# Editing a nanobody against a PPC domain protein

The target is a PPC domain-containing protein from Bacteria division WOR-3.

Target sequence: MRFIKLGPFYQLRLDRGEDIPLIITDFVKRQKIRSGIITGLGAACDVVLGYFDLKRRKYRKRRFPDEYEIASLTGNITWQGRKPFCHLHVVIANSRLTTHGGHFFSGRVSAACEVAILPGQKSIGRVEETATGLKLLDIPVKS

Starting nanobody, numbered sequentially along the chain: EVQLVESGGGLVQAGGSLRLSCVASGIIVEDRTLAWYRQPPGNERDWVATISPKYIFYADSVKGRFTVSRDNAKNTLYLQMNSLEPEDTATYYCWDSENDIWGQGTLVTVSS

Here is the predicted structure of the unmutated complex.
Amino acid sequence: MRFIKLGPFYQLRLDRGEDIPLIITDFVKRQKIRSGIITGLGAACDVVLGYFDLKRRKYRKRRFPDEYEIASLTGNITWQGRKPFCHLHVVIANSRLTTHGGHFFSGRVSAACEVAILPGQKSIGRVEETATGLKLLDIPVKS
Amino acid sequence: EVQLVESGGGLVQAGGSLRLSCVASGIIVEDRTLAWYRQPPGNERDWVATISPKYIFYADSVKGRFTVSRDNAKNTLYLQMNSLEPEDTATYYCWDSENDIWGQGTLVTVSS
């Protein structure tokens, strides 16, 4: 992976074969980005998407081994102690432009992947909601 | 529970070879995308190689010297390392990307 800072944001170009969620998370950790917005596009293979099943309190995962367009990659950055968490969702499209979307667990850069990261100025964490087990953004009710 | 156990690390002279093993349980290696990573002493982890049902990828630094493979009958991932250099000295990990599960690592030391 290579990157450049373009004023307020980072522009990343990921290399073929890199795992997209992992390389983004490693970059965020190395640059100590405590909050921010993630957006990206490109192409991936070996994609794993998830849908959160509220009744079962867990993700239902599906594997997409073939090559897909990354039509949309979005997410945000939080920290729990010393560990960053990049919450990512993706929309992928096949050769017929049929789409699938969900929580982005893993995927390899197949041809190209370009990611922009807009850092925030303050740290933000997450708290677990007991009813669902979801890790929700830790935003105060009133400041 | 998914578990990954690496073995085969050790001390080897420059120019030598080693084969690392990663025995998996709780997943079927044939169906998964698995990767080798390494962490040189005092440095960040580096990607080495990835194998999936349809694709194999190598980092540029190891192309032509390292080969990743699997033995589906033994549910085991391998990393064959040839023409080893002192810069290959690291703790080597296997990784299941779907579950974000790492093995404990196996140390490789390459002496000059």
């Amino acid at each position: 992976m290579r990157f450049i800072k373009l004023g307020p944001f980072y522009q990343l170009r990921l290399d073929r074969g890199e795992d997209i969620p992992l390389i983004i998370t490693d970059f965020v950790k190395r640059q100590k980005i405590r909050s921010g917005i993630i957006t990206g596009l490109g192409a991936a293979c070996d994609v794993v998407l998830g849908y959160f099943d509220l009744k079962r309190r867990k993700y239902r995962k599906r594997r997409f081994p073939d090559e897909y367009e990354i039509a949309s990659l979005t997410g945000n950055i939080t920290w729990q102690g010393r560990k960053p968490f990049c919450h990512l969702h993706v929309v992928i499209a096949n050769s017929r432009l049929t789409t699938h979307g969900g929580h982005f667990f893993s995927g390899r850069v197949s041809a190209a992947c370009e990611v922009a990261i807009l850092p925030g100025q303050k740290s933000i964490g997450r708290v677990e909601e007991t009813a669902t087990g979801l890790k929700l953004l830790d935003i105060p009710v009133k400041s | 529970e998914v578990q990954l156990v690496e073995s085969g690390g050790g001390l080897v002279q420059a120019g030598g070879s080693l084969r690392l093993s990663c025995v998996a349980s709780g997943i079927i290696v044939e169906d998964r995308t698995l990767a080798w990573y390494r962490q040189p002493p005092g440095n960040e982890r580096d990607w080495v190689a990835t194998i999936s049902p349809k694709y194999i990828f190598y980092a540029d630094s190891v192309k032509g010297r390292f080969t990743v493979s699997r033995d589906n009958a033994k549910n085991t991932l391998y990393l064959q390392m040839n023409s080893l250099e002192p810069e290959d000295t690291a703790t080597y990990y296997c990784w299941d990307s779907e579950n974000d599960i790492w093995g404990q690592g196996t140390l490789v030391t390459v002496s000059s």

All structures and binding effects here come from computation rather than measurement.

## 1. W95V

Problem: Is the W95V candidate predicted to bind better, worse or the same as its parent, the starting nanobody?

Solution: About the same, so the parent stays. In CDR3, W95 rests against target D19 and L22, whereas the smaller valine only grazes L22. Gains elsewhere may compensate: binder E44 forms a salt bridge with target R30, binder W47 meets target E18, and binder E98 trades its backbone hydrogen bond to target K61 for a salt bridge.

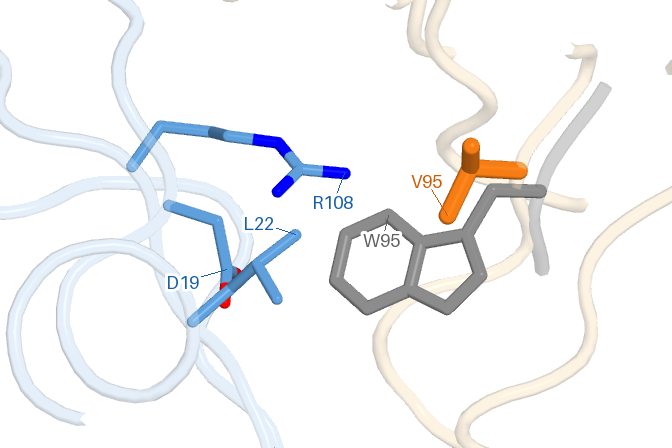
W95V, with the old side chain in gray, the new one in orange, and target D19, L22 and R108 in blue. Each close-up shows one of several predicted models, with close polar atoms joined by dashes; a bond that most other predictions lack is treated as absent in the text.

## 2. N99Y

Problem: Does N99Y make the nanobody less effective at binding?

Solution: Yes, it is predicted to be far less effective. N99 in CDR3 hydrogen-bonds to target K61, and with tyrosine there, no reliable complex emerges. The ring may be too bulky to replace the small amide.

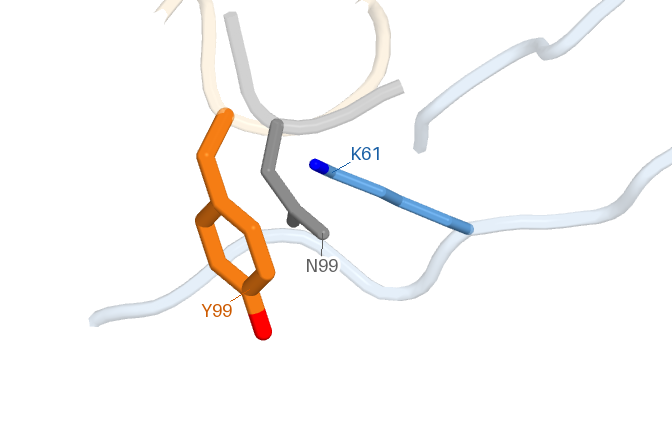
N99Y beside target K61.

## 3. T33Y, K54V and E98D

Problem: After T33Y, K54V and E98D, how well does the nanobody bind?

Solution: Far less well, the prediction says, and its placement becomes uncertain. In the parent, T33 in CDR1 touches target D46 and R108, while K54 in CDR2 pairs with target D66. E98 in CDR3 contacts target V48 and K61 and forms a salt bridge with R63. Crowding by tyrosine, loss of lysine's charge or aspartate's shorter reach could each be responsible.

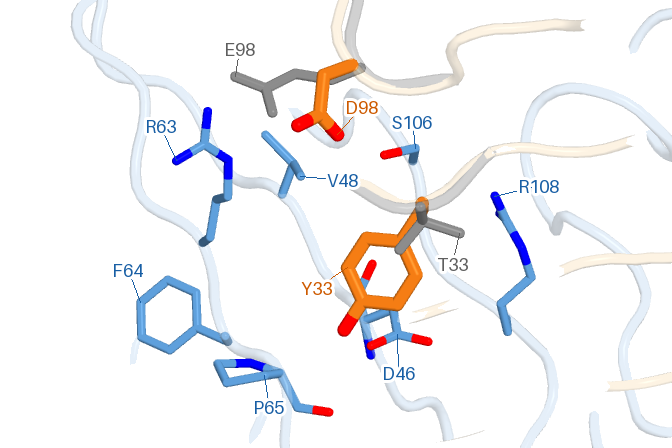
E98D and T33Y overlaid on the parent's pose, near target D46, V48, R63 and R108.

## 4. F57Q

Problem: Which direction does predicted binding move with F57Q?

Solution: Steeply downward. F57 in CDR2 lies against target R16, G17, C45 and R108, and the glutamine candidate finds no convincing position. A flexible, polar side chain probably cannot replace the flat ring that covers this patch.

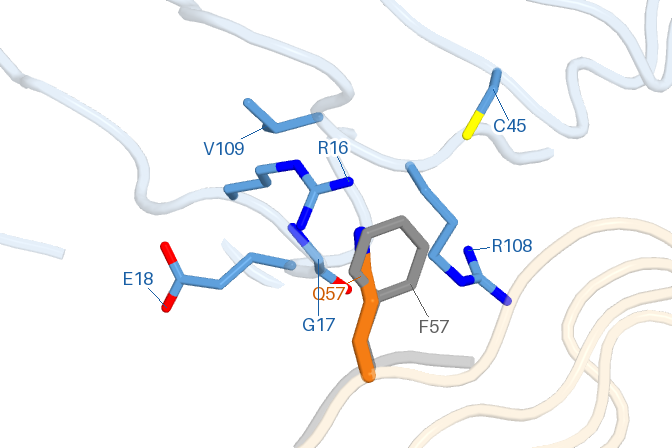
F57Q on the parent's pose, with target R16, G17, C45 and R108.

## 5. S97F

Problem: In the computational model, does S97F tighten or loosen the complex?

Solution: It loosens the complex greatly. The small S97 in CDR3 hydrogen-bonds to target R108. Phenylalanine removes the hydroxyl and adds a ring that may not fit, though the resulting structure is too uncertain to show a clash.

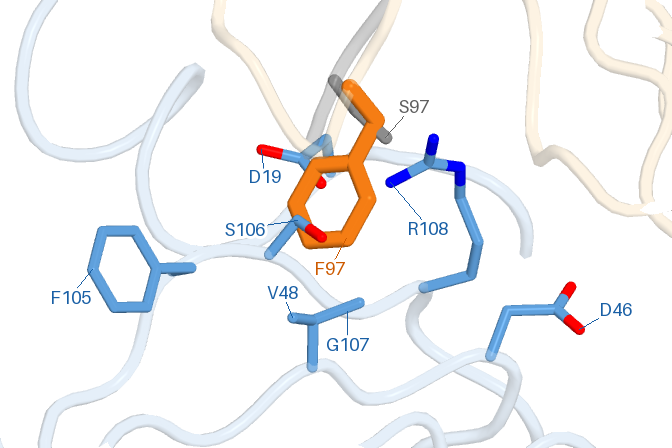
S97F on the parent's pose, among target D19, S106 and R108.

## 6. K54F

Problem: Is the K54F candidate better, worse or the same as the parent at binding?

Solution: Far worse in the model, with no dependable binding geometry. Phenylalanine cannot keep the salt bridge between binder K54 and target D66, which suggests that this charge pair helps anchor CDR2.

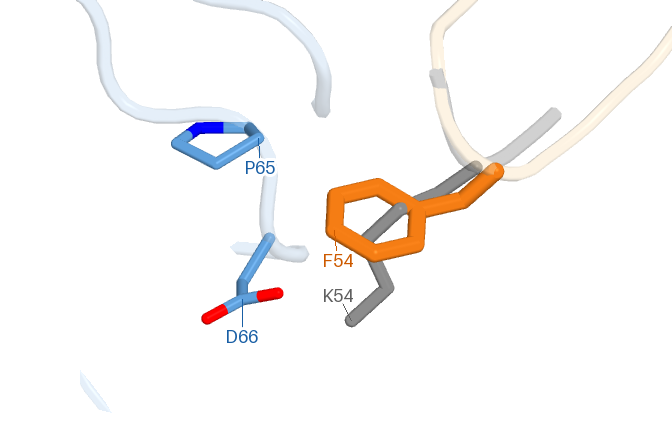
K54F overlaid on the parent's pose, beside target P65 and D66.

## 7. S97T

Problem: Does S97T render the nanobody less effective at binding?

Solution: No, it is predicted to be about equally effective, and the parent is kept. Serine's hydrogen bond to target R108 gives way to threonine packing against the same residue. This CDR3 position apparently has room for a methyl group and can do without that bond.

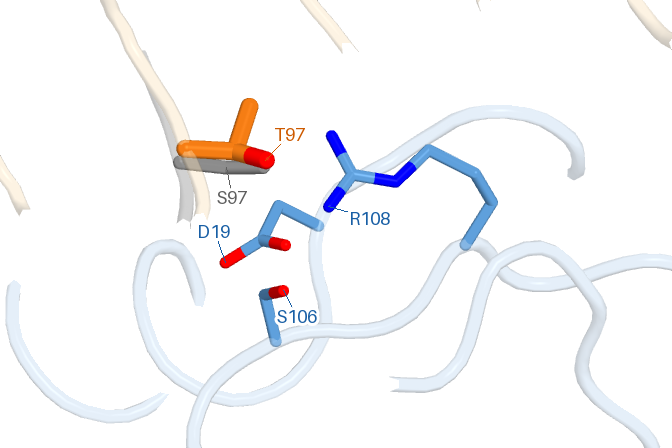
S97T with target D19, S106 and R108.

## 8. T50S, Y55M and F57N

Problem: After T50S, Y55M and F57N, how well is the nanobody expected to bind?

Solution: Much less well than before. In the parent's CDR2, T50 leans on target R108, Y55 on target C45, and F57 on both, plus target R16 and G17. The candidate gives up a methyl group and both rings, and cannot be placed reliably. Lost packing is a plausible cause, but the edits' effects cannot be separated.

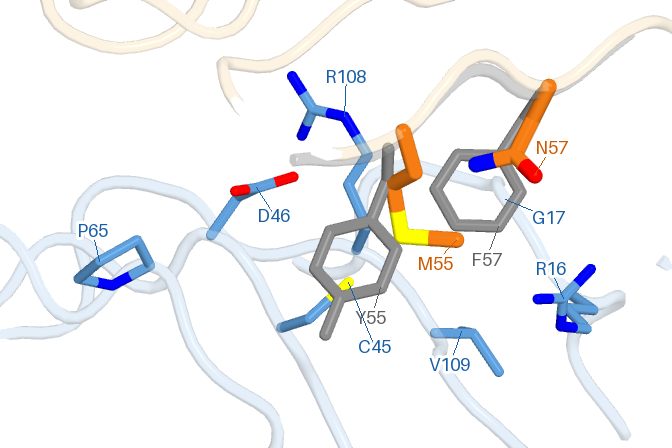
F57N and Y55M on the parent's pose, near target R16, G17, C45 and R108.

## 9. P53W

Problem: Which way does binding move with P53W?

Solution: Sharply downward in the prediction. P53 in CDR2 only brushes target D46, so lost contact hardly explains why the candidate has no clear binding position. Proline may shape the loop for binder S52 and K54, or tryptophan may simply be too large.

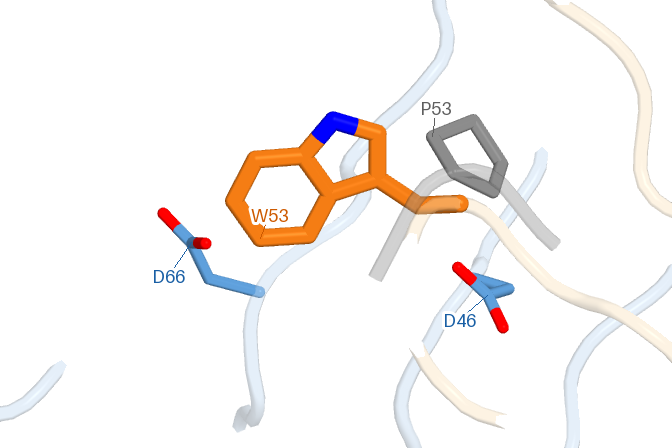
P53W laid onto the parent's pose, with target D46 and D66.

## 10. T33V

Problem: Does T33V tighten or loosen the modelled complex?

Solution: It tightens the complex, and this candidate becomes the parent. Valine sits against target D46 and R108 just as threonine does, with a methyl in place of the hydroxyl. Elsewhere, binder W47 gains contact with target E18, and binder Y55 with target D46. A nonpolar CDR1 side chain of the same shape may better suit the hydrocarbon stretch of R108.

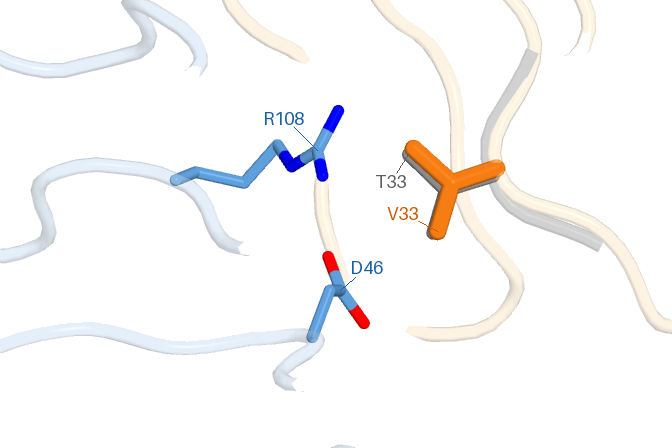
T33V against target D46 and R108.

## 11. Y55N, S97R and E98D

Problem: Is the candidate with Y55N, S97R and E98D better, worse or the same as the new parent?

Solution: Its computed binding is far worse, with no trustworthy structure. In the parent, Y55 covers target C45 and D46, S97 lightly touches target D19, S106 and R108, and E98 pairs with target R63. Losing the ring, putting a large positive side chain near R108 and shortening the acid could all contribute.

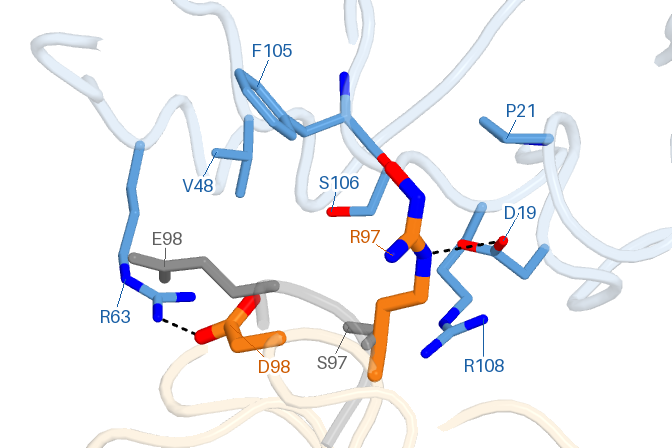
S97R and E98D near target D19, V48, R63 and R108.

## 12. R32G, F57L and N99D

Problem: Do R32G, F57L and N99D make the nanobody less effective at binding?

Solution: Yes, far less effective in the model, which settles on no clear complex. In the parent, R32 in CDR1 presses against the like-charged target R63, and N99 now only skims target K61. Losing the binder's F57 ring from the patch around target C45 is a suspect, given candidate 4, but glycine's flexibility or aspartate's charge may also matter.

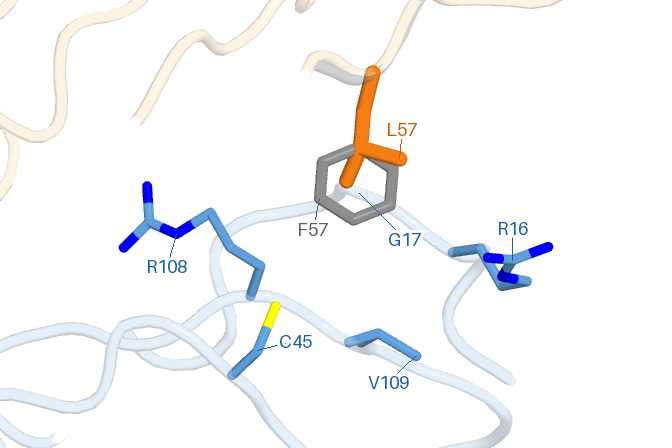
F57L on the parent's pose, with target R16, G17, C45 and R108.

## 13. D31K, R32S and S97A

Problem: Which direction does predicted binding move with D31K, R32S and S97A?

Solution: Upward, and all three edits join V33 in the new parent. In CDR1, K31 only grazes target R63, as D31 does, while S32 makes no lasting contact where R32 meets R63. In CDR3, A97 keeps serine's faint contacts with target D19, S106 and R108. Relief of repulsion between the arginines is a reasonable explanation, although no candidate tests R32S alone.

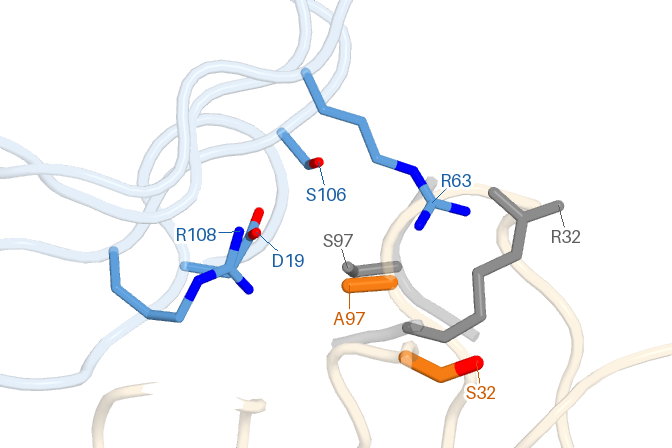
S97A and R32S with target D19, R63, S106 and R108.

## 14. S52T

Problem: In the model, does S52T tighten or loosen the complex?

Solution: It loosens the complex greatly, so serine stays. In CDR2, T52 keeps the hydrogen bond to target D46 and adds packing against it, but binder Y55 loses its own contact with that aspartate. The extra methyl may nudge the loop, though such modest changes do not fully explain so large a drop.

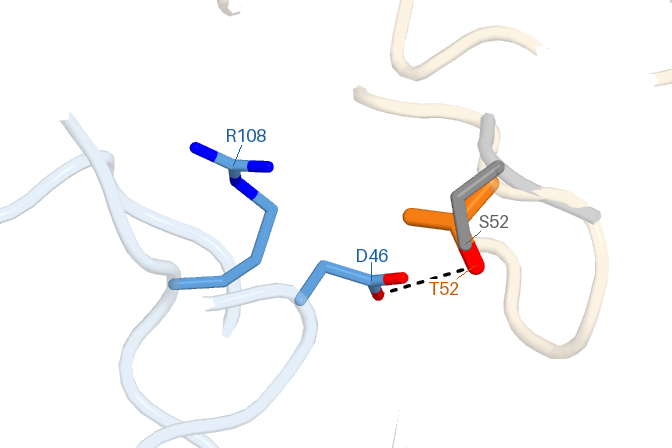
S52T beside target D46 and R108.

## 15. V33Y, Y55W and E98Q

Problem: After V33Y, Y55W and E98Q, how well does the nanobody bind?

Solution: It is expected to bind far less well, and its orientation is unresolved. The parent's V33 fits against target D46 and R108, and its Y55 against target C45, D46 and E67, so larger side chains may crowd this region. Neutral glutamine also cannot keep the salt bridge from binder E98 to target R63. Any of these could drive the loss.

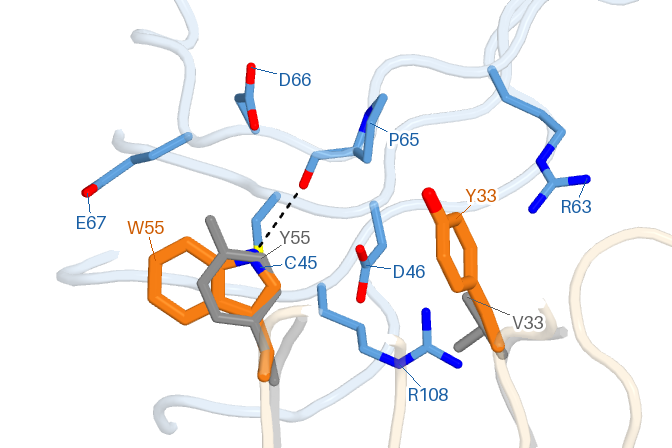
Y55W and V33Y overlaid on the parent's pose, near target C45, D46, E67 and R108.

## 16. F57Q

Problem: Made on the current parent, is the F57Q candidate better, worse or the same at binding?

Solution: Far worse by prediction, as in candidate 4. Binder F57 still covers target R16, G17, C45 and R108, and glutamine again yields no credible complex. The gains elsewhere apparently do not make the ring dispensable.

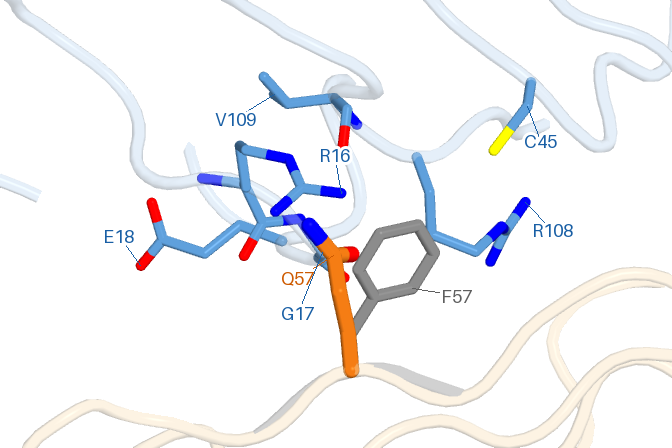
F57Q on the current parent's pose, with target R16, G17, C45 and R108.

## What this target wants from a binder

The best design is candidate 13, which carries D31K, R32S, T33V and S97A. It has a confidently modelled interface and is predicted to bind far better than the starting nanobody.

Final sequence: EVQLVESGGGLVQAGGSLRLSCVASGIIVEKSVLAWYRQPPGNERDWVATISPKYIFYADSVKGRFTVSRDNAKNTLYLQMNSLEPEDTATYYCWDAENDIWGQGTLVTVSS

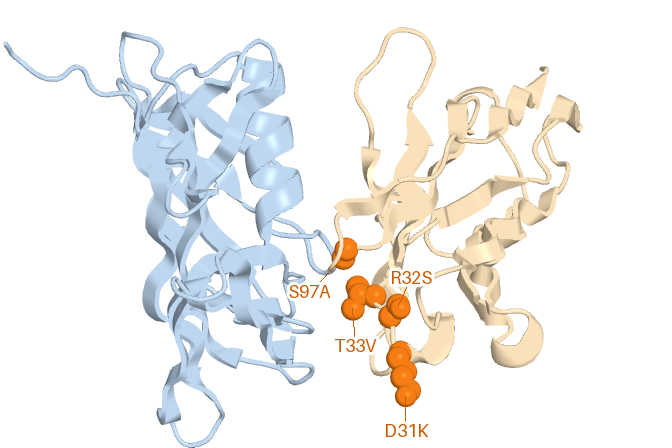
The final complex, with the target in pale blue, the binder in pale orange and the edited side chains as orange spheres.

The predictions favor keeping CDR2 intact: an aromatic F57 over target R16, G17, C45 and R108, a positive K54 opposite target D66, and a small S52 hydrogen-bonded to target D46, followed by proline at binder position 53. The binder's Y55 ring and the E98 salt bridge to target R63 also look worth keeping, though both are edited only in combination. Binder Y37, W95 and W102 pack around target L22, with valine tolerated at 95.

Near target R108, the predictions favor compact side chains: valine at binder position 33, and alanine, serine or threonine at 97. They also lean, less certainly, toward a small neutral residue at 32 instead of an arginine facing target R63. They argue against bulky rings at binder positions 53, 54, 97 and 99, a polar replacement at 57, and even an extra methyl at 52.